# Substitutions in a minibinder against a Cardiobacterium DUF306 protein

The target is a DUF306 domain-containing protein from Cardiobacterium. Its site combines a short, threonine-rich strand, flanking loops with nonpolar side chains, and a helical surface bearing methionines and charged residues.

Target sequence: MKKTSQTVGLMTALLLAACQSGASDALKITDDHGNSPQHGGEWILVAGQVKGKTLNVQDGKITLKQDKDAFTGISAINHYRVPVKIRGNTIEHPDEPPTTTLMAGPMEAMRLESDYLEAMRVVNNLKREGDQLTISGDGIELQFRPAR

Starting binder, 93 residues: SAWSRLEPPPPNAPILAIYGNRVRLAANFADPEAIEELRELLRDAYPDQVEELEDEDGDPHRGTFTVDLPDQDAINEFRMRMRRFRRKVVARQ

Here is the predicted structure of the unmutated complex.
């Protein structure tokens, strides 16, 4: 009897797996002193500059959580997954595309979502200082604080 | 390929993957007529830019497409067009 036991390495679906994984093994971002955040490693975007343009973060809630091999969260309207490899303060982007769900919302929120996701494709550095996480690179600076 | 296979989306909740100026749309609708409508919409709006990927299972509820788009503005218009399409399909169920 022939068994095709080749388990294709499935990408973790962005939809519900990342967002509903309450006890996930997501890596926590540590600060300069090696401390982990107290609240499960979820962050909320509070300010951003993308190549001279200020993000209107009040137009929609953007969250970020570090999963095993990705950043995931809500990008104002949709669930998203950006594959990354974190090495110290460096963000590397593997040859695997970001994904999102495709829900509709107000035009301002859709613009914020699009700008954020485009920025997340090219950022290359992260730094945590206590309750402030900064993700940056390529003319981009995104500032997060812990979600409660 | 460089892509890993995306998990099938739940019904009426398409997933979009973005790689540079190419997007990949994985759609699954409860109404199988919706996939044919999507196919026609994409062929009309993005001739020569759209390609439908083969589905080994032949499931009439699902479709996977790539579209080559020239810039971010085109990607945003594509997303808005797909959101309008999805909303119409869901509303008539």
């Amino acid at each position: 009897m022939k068994k095709t036991s080749q388990t294709v390495g499935l990408m973790t679906a962005l939809l519900l797996a990342a967002c509903q994984s309450g006890a996930s093994d997501a890596l926590k971002i540590t600060d300069d002193h090696g401390n982990s955040p107290q609240h499960g490693g979820e962050w909320i975007l509070v300010a951003g500059q993308v190549k001279g343009k200020t993000l209107n973060v009040q137009d929609g809630k953007i969250t970020l959580k570090q999963d095993k091999d990705a950043f995931t969260g809500i990008s104002a309207i949709n669930h998203y997954r950006v594959p990354v490899k974190i090495r110290g303060n460096t963000i590397e982007h593997p040859d695997e595309p970001p994904t999102t769900t495709l829900m509709a919302g107000p035009m301002e929120a859709m613009r914020l979502e699009s700008d954020y996701l485009e920025a997340m494709r090219v950022v290359n550095n992260l730094k945590r200082e206590g309750d402030q996480l900064t993700i940056s690179g390529d003319g981009i600076e995104l500032q997060f604080r812990p979600a409660r | 390929s460089a892509w890993s296979r995306l998990e099938p989306p739940p019904p009426n909740a398409p997933i979009l993957a973005i790689y540079g100026n190419r997007v990949r749309l994985a759609a699954n609708f409860a109404d199988p007529e919706a996939i044919e409508e999507l196919r026609e919409l994409l062929r009309d709006a993005y001739p020569d830019q759209v390609e439908e990927l083969e589905d080994e299972d032949g499931d009439p509820h699902r479709g996977t497409f790539t579209v080559d788009l020239p810039d971010q503005d085109a990607i945003n218009e594509f997303r808005m067009r797909m959101r309008r399409f999805r909303r119409k399909v869901v509303a008539r169920q």

All structures and binding effects described here are computed rather than measured.

The starting binder pairs its first strand with the backbone of target Pro98, Thr100 and Leu102, while its second helix meets target Leu102, Met110 and Glu113. Each step modifies the template, meaning the best design so far.

## Step 1: Pro10→Asp/Arg83→Lys

Q: Which is predicted to bind more tightly, the Pro10→Asp/Arg83→Lys variant or the template?

A: The template, which is kept. Binder Pro10, in a loop, rests against target Leu15, and Arg83, in the second helix, forms a salt bridge with target Glu113. The variant cannot be placed reliably, and this step alone cannot separate the two substitutions.

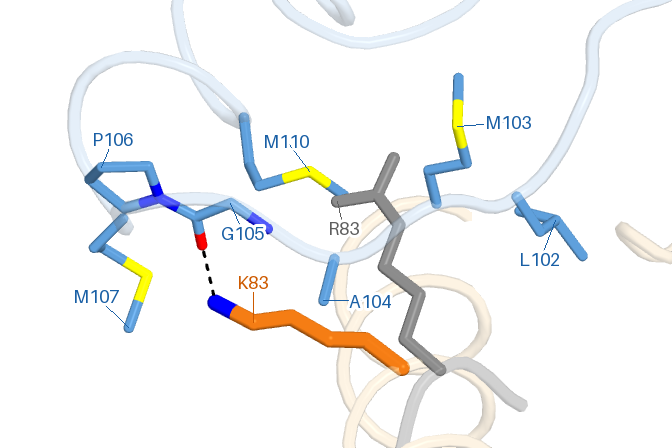
Arg83→Lys near target Leu102, Met103, Ala104 and Met110, with the old side chain gray, the new one orange and target residues blue. These views use one predicted model apiece and draw its polar contacts as dashes; the text follows the consensus of the predictions, so the two can differ.

## Step 2: Glu7→Phe/Leu16→Ile

Q: How would binding shift with Glu7→Phe/Leu16→Ile?

A: It is predicted to weaken, so the template stays. Binder loop residue Glu7 has no stable contact, whereas Leu16, in the first strand, shares a backbone hydrogen bond with target Thr100 and touches target Leu102. The variant's pose is uncertain. Isoleucine branches closer to the backbone and may fit poorly, but either substitution could be responsible.

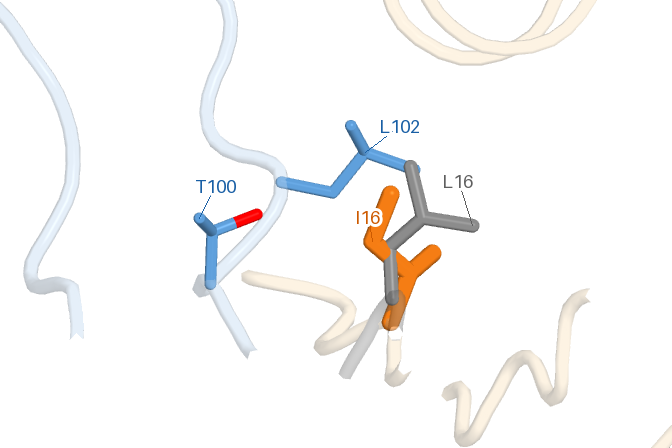
Leu16→Ile beside target Thr100 and Leu102.

## Step 3: Arg83→Lys

Q: Is Arg83→Lys alone good or bad news for binding?

A: Good news: predicted binding rises, and this becomes the template. Like arginine, lysine lies against target Leu102, Met103, Ala104 and Met110 and pairs with Glu113. The pose shifts, and a hydrogen bond to the target's Met103 backbone disappears. A slimmer positive side chain may suit this nonpolar patch with its acidic edge. The result also points to Pro10→Asp as the liability in step 1.

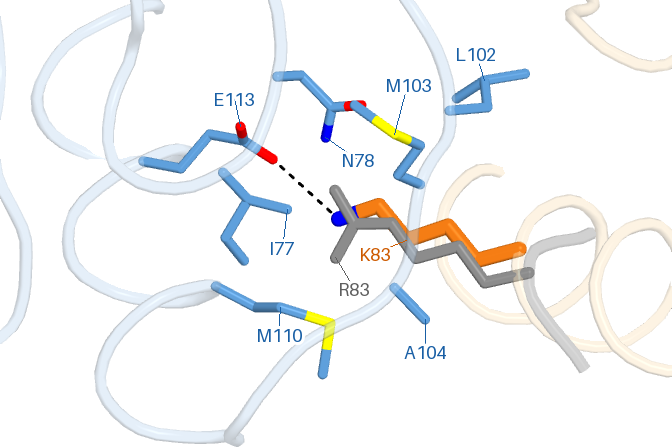
Arg83→Lys among target Leu102, Met103, Ala104, Met110 and Glu113.

## Step 4: Ile15→Met

Q: Does the Ile15→Met variant or the template have the stronger predicted binding?

A: The template, by a wide margin, so Ile15 stays. This first-strand residue sits against target Thr99, and with methionine no dependable pose emerges. Isoleucine favors strand geometry, so it may steady the pairing edge better than flexible methionine.

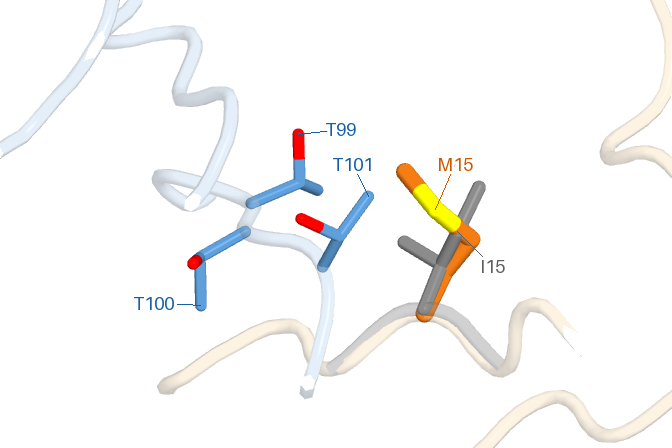
Ile15→Met, overlaid on the template's pose, with target Thr99, Thr100 and Thr101.

## Step 5: Pro14→Met

Q: What would Pro14→Met do to binding?

A: It is predicted to strengthen it greatly, and the substitution is carried forward. In the template, binder Pro14 simply leans on target Leu102. Methionine keeps that contact and restores a backbone hydrogen bond to Leu102 seen in the starting design, although binder Ile15 loses its contact with target Thr99. Removing proline's ring frees the backbone and supplies an amide hydrogen, plausibly improving strand pairing.

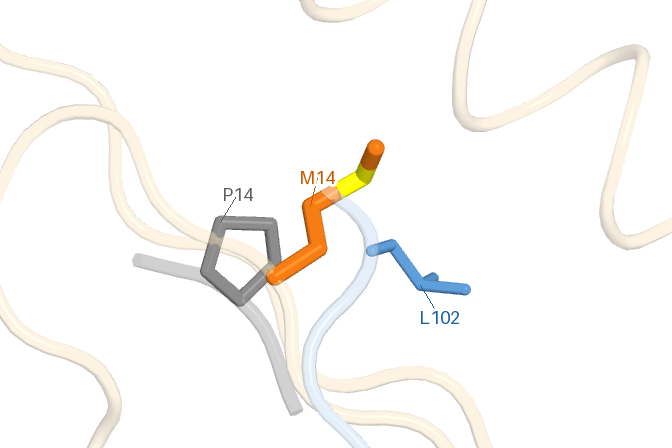
Pro14→Met beside target Leu102.

## Step 6: Arg86→Glu

Q: Does Arg86→Glu help or hurt binding?

A: Predicted binding suffers badly, and the template stands. Either side chain at this second-helix position only grazes target Leu102 and Met103, and binder Asn76 even gains a hydrogen bond to target Ser114. The contacts do not explain the loss, though reversing a charge could matter at longer range.

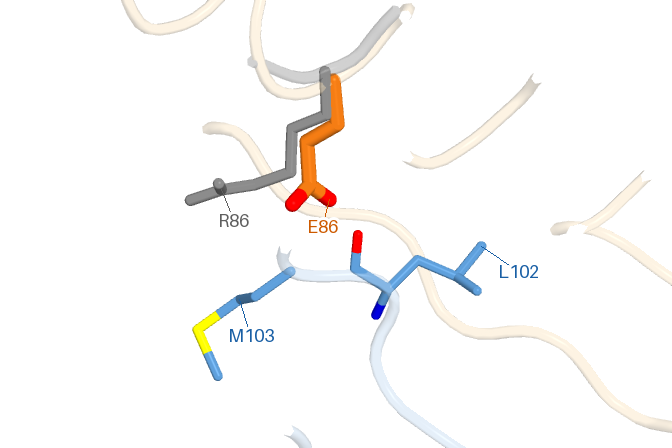
Arg86→Glu near target Leu102 and Met103.

## Step 7: Ser1→Asn

Q: Compare the Ser1→Asn variant with the template: which is expected to bind more tightly?

A: Neither; they look equivalent in the prediction, so Ser1 stays. The pose moves, but neither small polar residue makes a lasting target contact from the binder's tip.

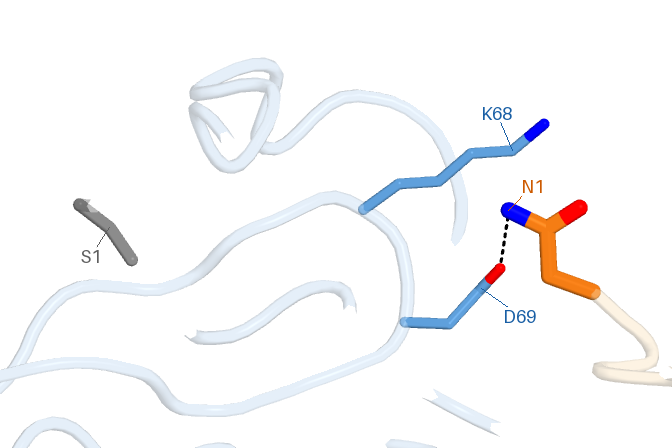
Ser1→Asn with target Lys68 and Asp69, the template overlaid on the new pose.

## Step 8: Lys83→Trp

Q: How would binding respond to Lys83→Trp?

A: It is predicted to weaken sharply, so Lys83 remains. Tryptophan still touches target Met103 and Ala104 but gives up Leu102, Met110 and the Glu113 salt bridge. In the shifted pose, binder Met80 reaches target Ala104, but binder Gly20 and Gln72 lose their hydrogen bonds to target Arg121, and Gln72 leaves target Glu118. A bulky neutral ring apparently cannot replace a flexible, positively tipped chain.

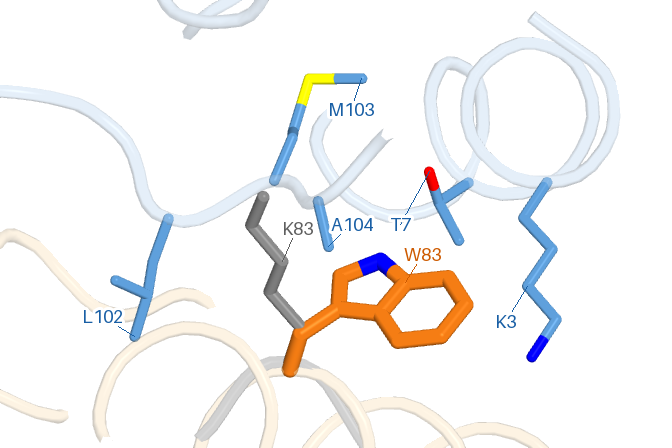
Lys83→Trp with target Leu102, Met103 and Ala104, the template overlaid on the new pose.

## Step 9: Tyr19→Arg

Q: Is Tyr19→Arg good or bad news for binding?

A: The prediction is neutral news, and the template is unchanged. This first-strand position trades tyrosine's contact with target Pro97 for a salt bridge to target Asp95 and a hydrogen bond to its backbone. The polar gains may roughly offset the lost packing.

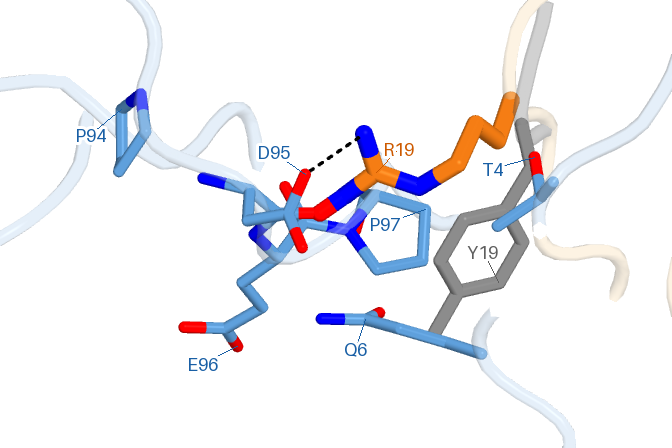
Tyr19→Arg with target Asp95 and Pro97, the template overlaid on the new pose.

## Step 10: Met80→Leu/Met82→Ile

Q: Which is modelled as the tighter binder, the Met80→Leu/Met82→Ile variant or the template?

A: The template, by far, so both second-helix methionines stay. Binder Met80 spans target Met107 and Met110, while leucine reaches only Met110. At binder position 82, isoleucine turns a glancing contact with target Leu102 into a fuller one. Leucine's shorter reach or isoleucine's lower helix preference might matter, but neither is tested alone.

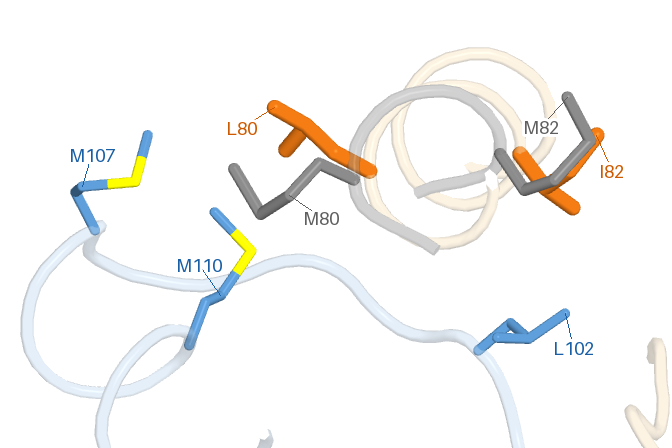
Met80→Leu/Met82→Ile with target Leu102, Met107 and Met110.

## Step 11: Arg87→Met

Q: How would binding change if the binder took on Arg87→Met?

A: It is expected to fall steeply, and the template holds. Arg87, in the second helix, rests on target Ala104, which methionine only brushes. The pose shifts and binder Gly20 loses its backbone hydrogen bond to target Arg121, so the cost may arise elsewhere in the interface.

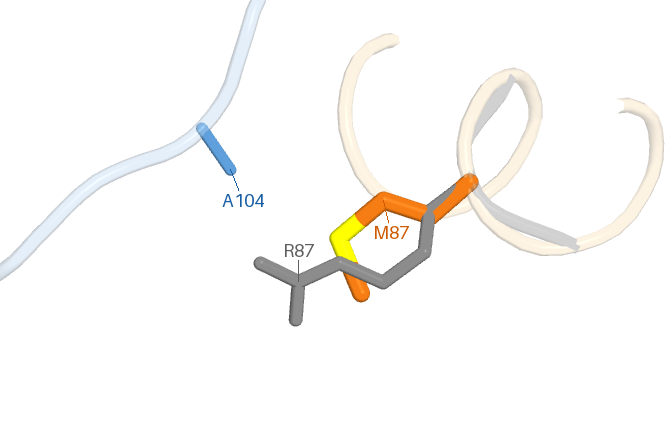
Arg87→Met with target Ala104, the template overlaid on the new pose.

## Step 12: Lys83→Glu

Q: Does Lys83→Glu help or hurt binding?

A: Predicted binding suffers severely, so lysine is retained. Glutamate keeps only the contacts with target Met103 and Ala104. As with tryptophan, the pose moves and the links from binder Gly20 and Gln72 to the target helix vanish. A shorter, negative side chain cannot form the salt bridge with target Glu113 and may be repelled by it.

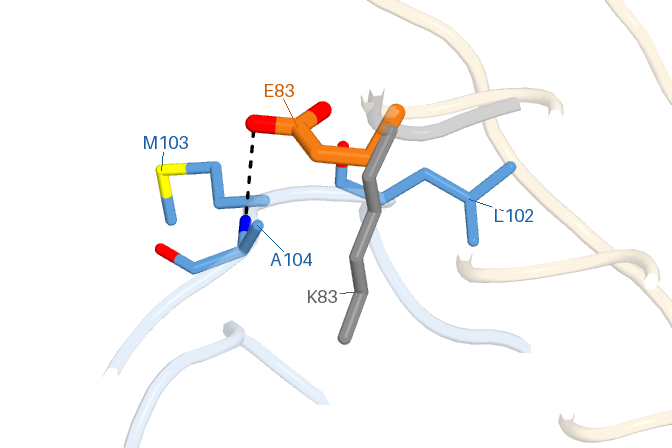
Lys83→Glu with target Leu102, Met103 and Ala104, the template overlaid on the new pose.

## Step 13: Trp3→Ile/Ala17→Trp

Q: Between the Trp3→Ile/Ala17→Trp variant and the template, which is predicted to bind better?

A: The template, by a large margin, and it is kept. Its loop residue Trp3 touches target His79 and Thr101, and its strand residue Ala17 meets target Pro97. The variant has no trustworthy pose. Lost aromatic packing and crowding of the paired strands are both possible causes.

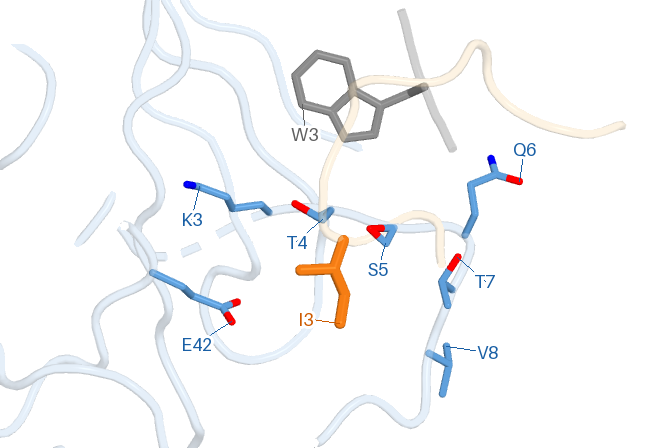
Trp3→Ile, overlaid on the template's pose, with target Lys3 through Val8 and Glu42.

## Step 14: Arg84→Leu/Arg87→Ala

Q: How would binding shift with Arg84→Leu/Arg87→Ala?

A: It is predicted to strengthen, and both substitutions join the template. Second-helix position 84 has no persistent target contact before or after, and Ala87 scarcely reaches target Ala104, where arginine rested. Binder Asn76 gains a hydrogen bond to target Ser114, while binder Met80 leaves target Met107. That same bond appears in step 6, so the contacts offer no clear explanation, and neither substitution can take sole credit.

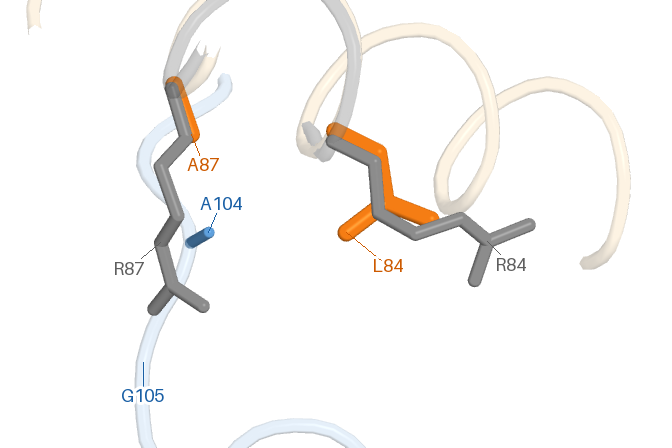
Arg84→Leu/Arg87→Ala with target Ala104 and Gly105.

## Step 15: Leu16→Phe

Q: Is Leu16→Phe good or bad news for binding?

A: Bad news: computed binding drops greatly, so Leu16 stays. Phenylalanine preserves the backbone bond to target Thr100 and the contact with target Leu102, but binder Gly20 loses its bond to target Arg121. The larger ring may subtly disturb how the strand sits.

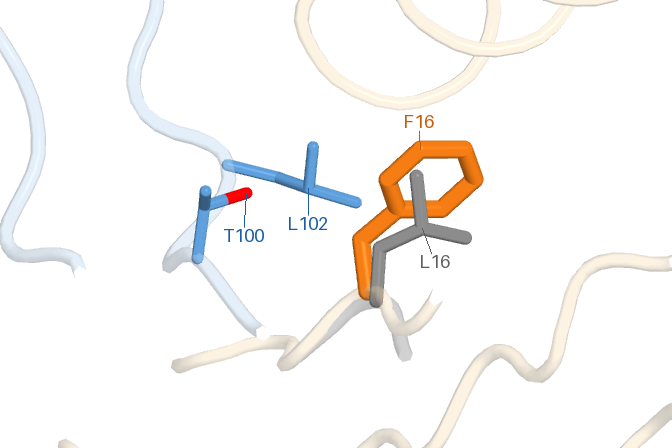
Leu16→Phe beside target Thr100 and Leu102.

## The resulting design

The best design, from step 14, carries Pro14→Met/Arg83→Lys/Arg84→Leu/Arg87→Ala. It is predicted to bind far better than the start, and its interface is modelled with confidence.

Final sequence: SAWSRLEPPPPNAMILAIYGNRVRLAANFADPEAIEELRELLRDAYPDQVEELEDEDGDPHRGTFTVDLPDQDAINEFRMRMKLFRAKVVARQ

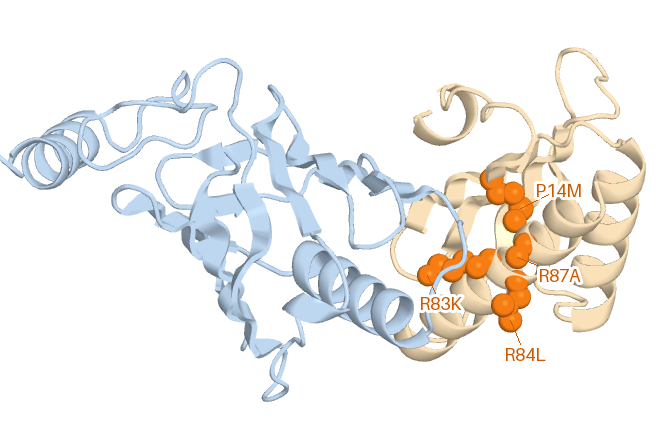
The whole final complex, with the target pale blue, the binder pale orange and side chains that differ from the start as orange spheres.

## What this target wants from a binder

The predictions favor a strand in which binder Met14, Leu16 and Ile18 pair with the backbone of target Leu102, Thr100 and Pro98. Methionine is preferred to proline at 14, isoleucine to methionine at 15, and leucine to phenylalanine at 16. Small Ala17 sits against target Pro97, and binder position 19 accepts tyrosine or arginine.

On the second helix, they favor a slender positive residue at 83, with lysine the best tried, crossing target Leu102, Met103 and Ala104 to reach Glu113. Binder Met80 covers target Met110, and binder Asn76 and Arg79 hydrogen-bond to target Ser114. Binder Gln72 and loop residue Gly20 hold target Arg121. Leu84 and Ala87 are favored as a pair.

The predictions argue against tryptophan or glutamate at binder position 83, glutamate at 86, methionine at 87 and probably aspartate at 10. They also disfavor the pairs Glu7→Phe/Leu16→Ile, Met80→Leu/Met82→Ile and Trp3→Ile/Ala17→Trp. Losing the bond from binder Gly20 to target Arg121 is a recurring warning sign, though not a proven cause.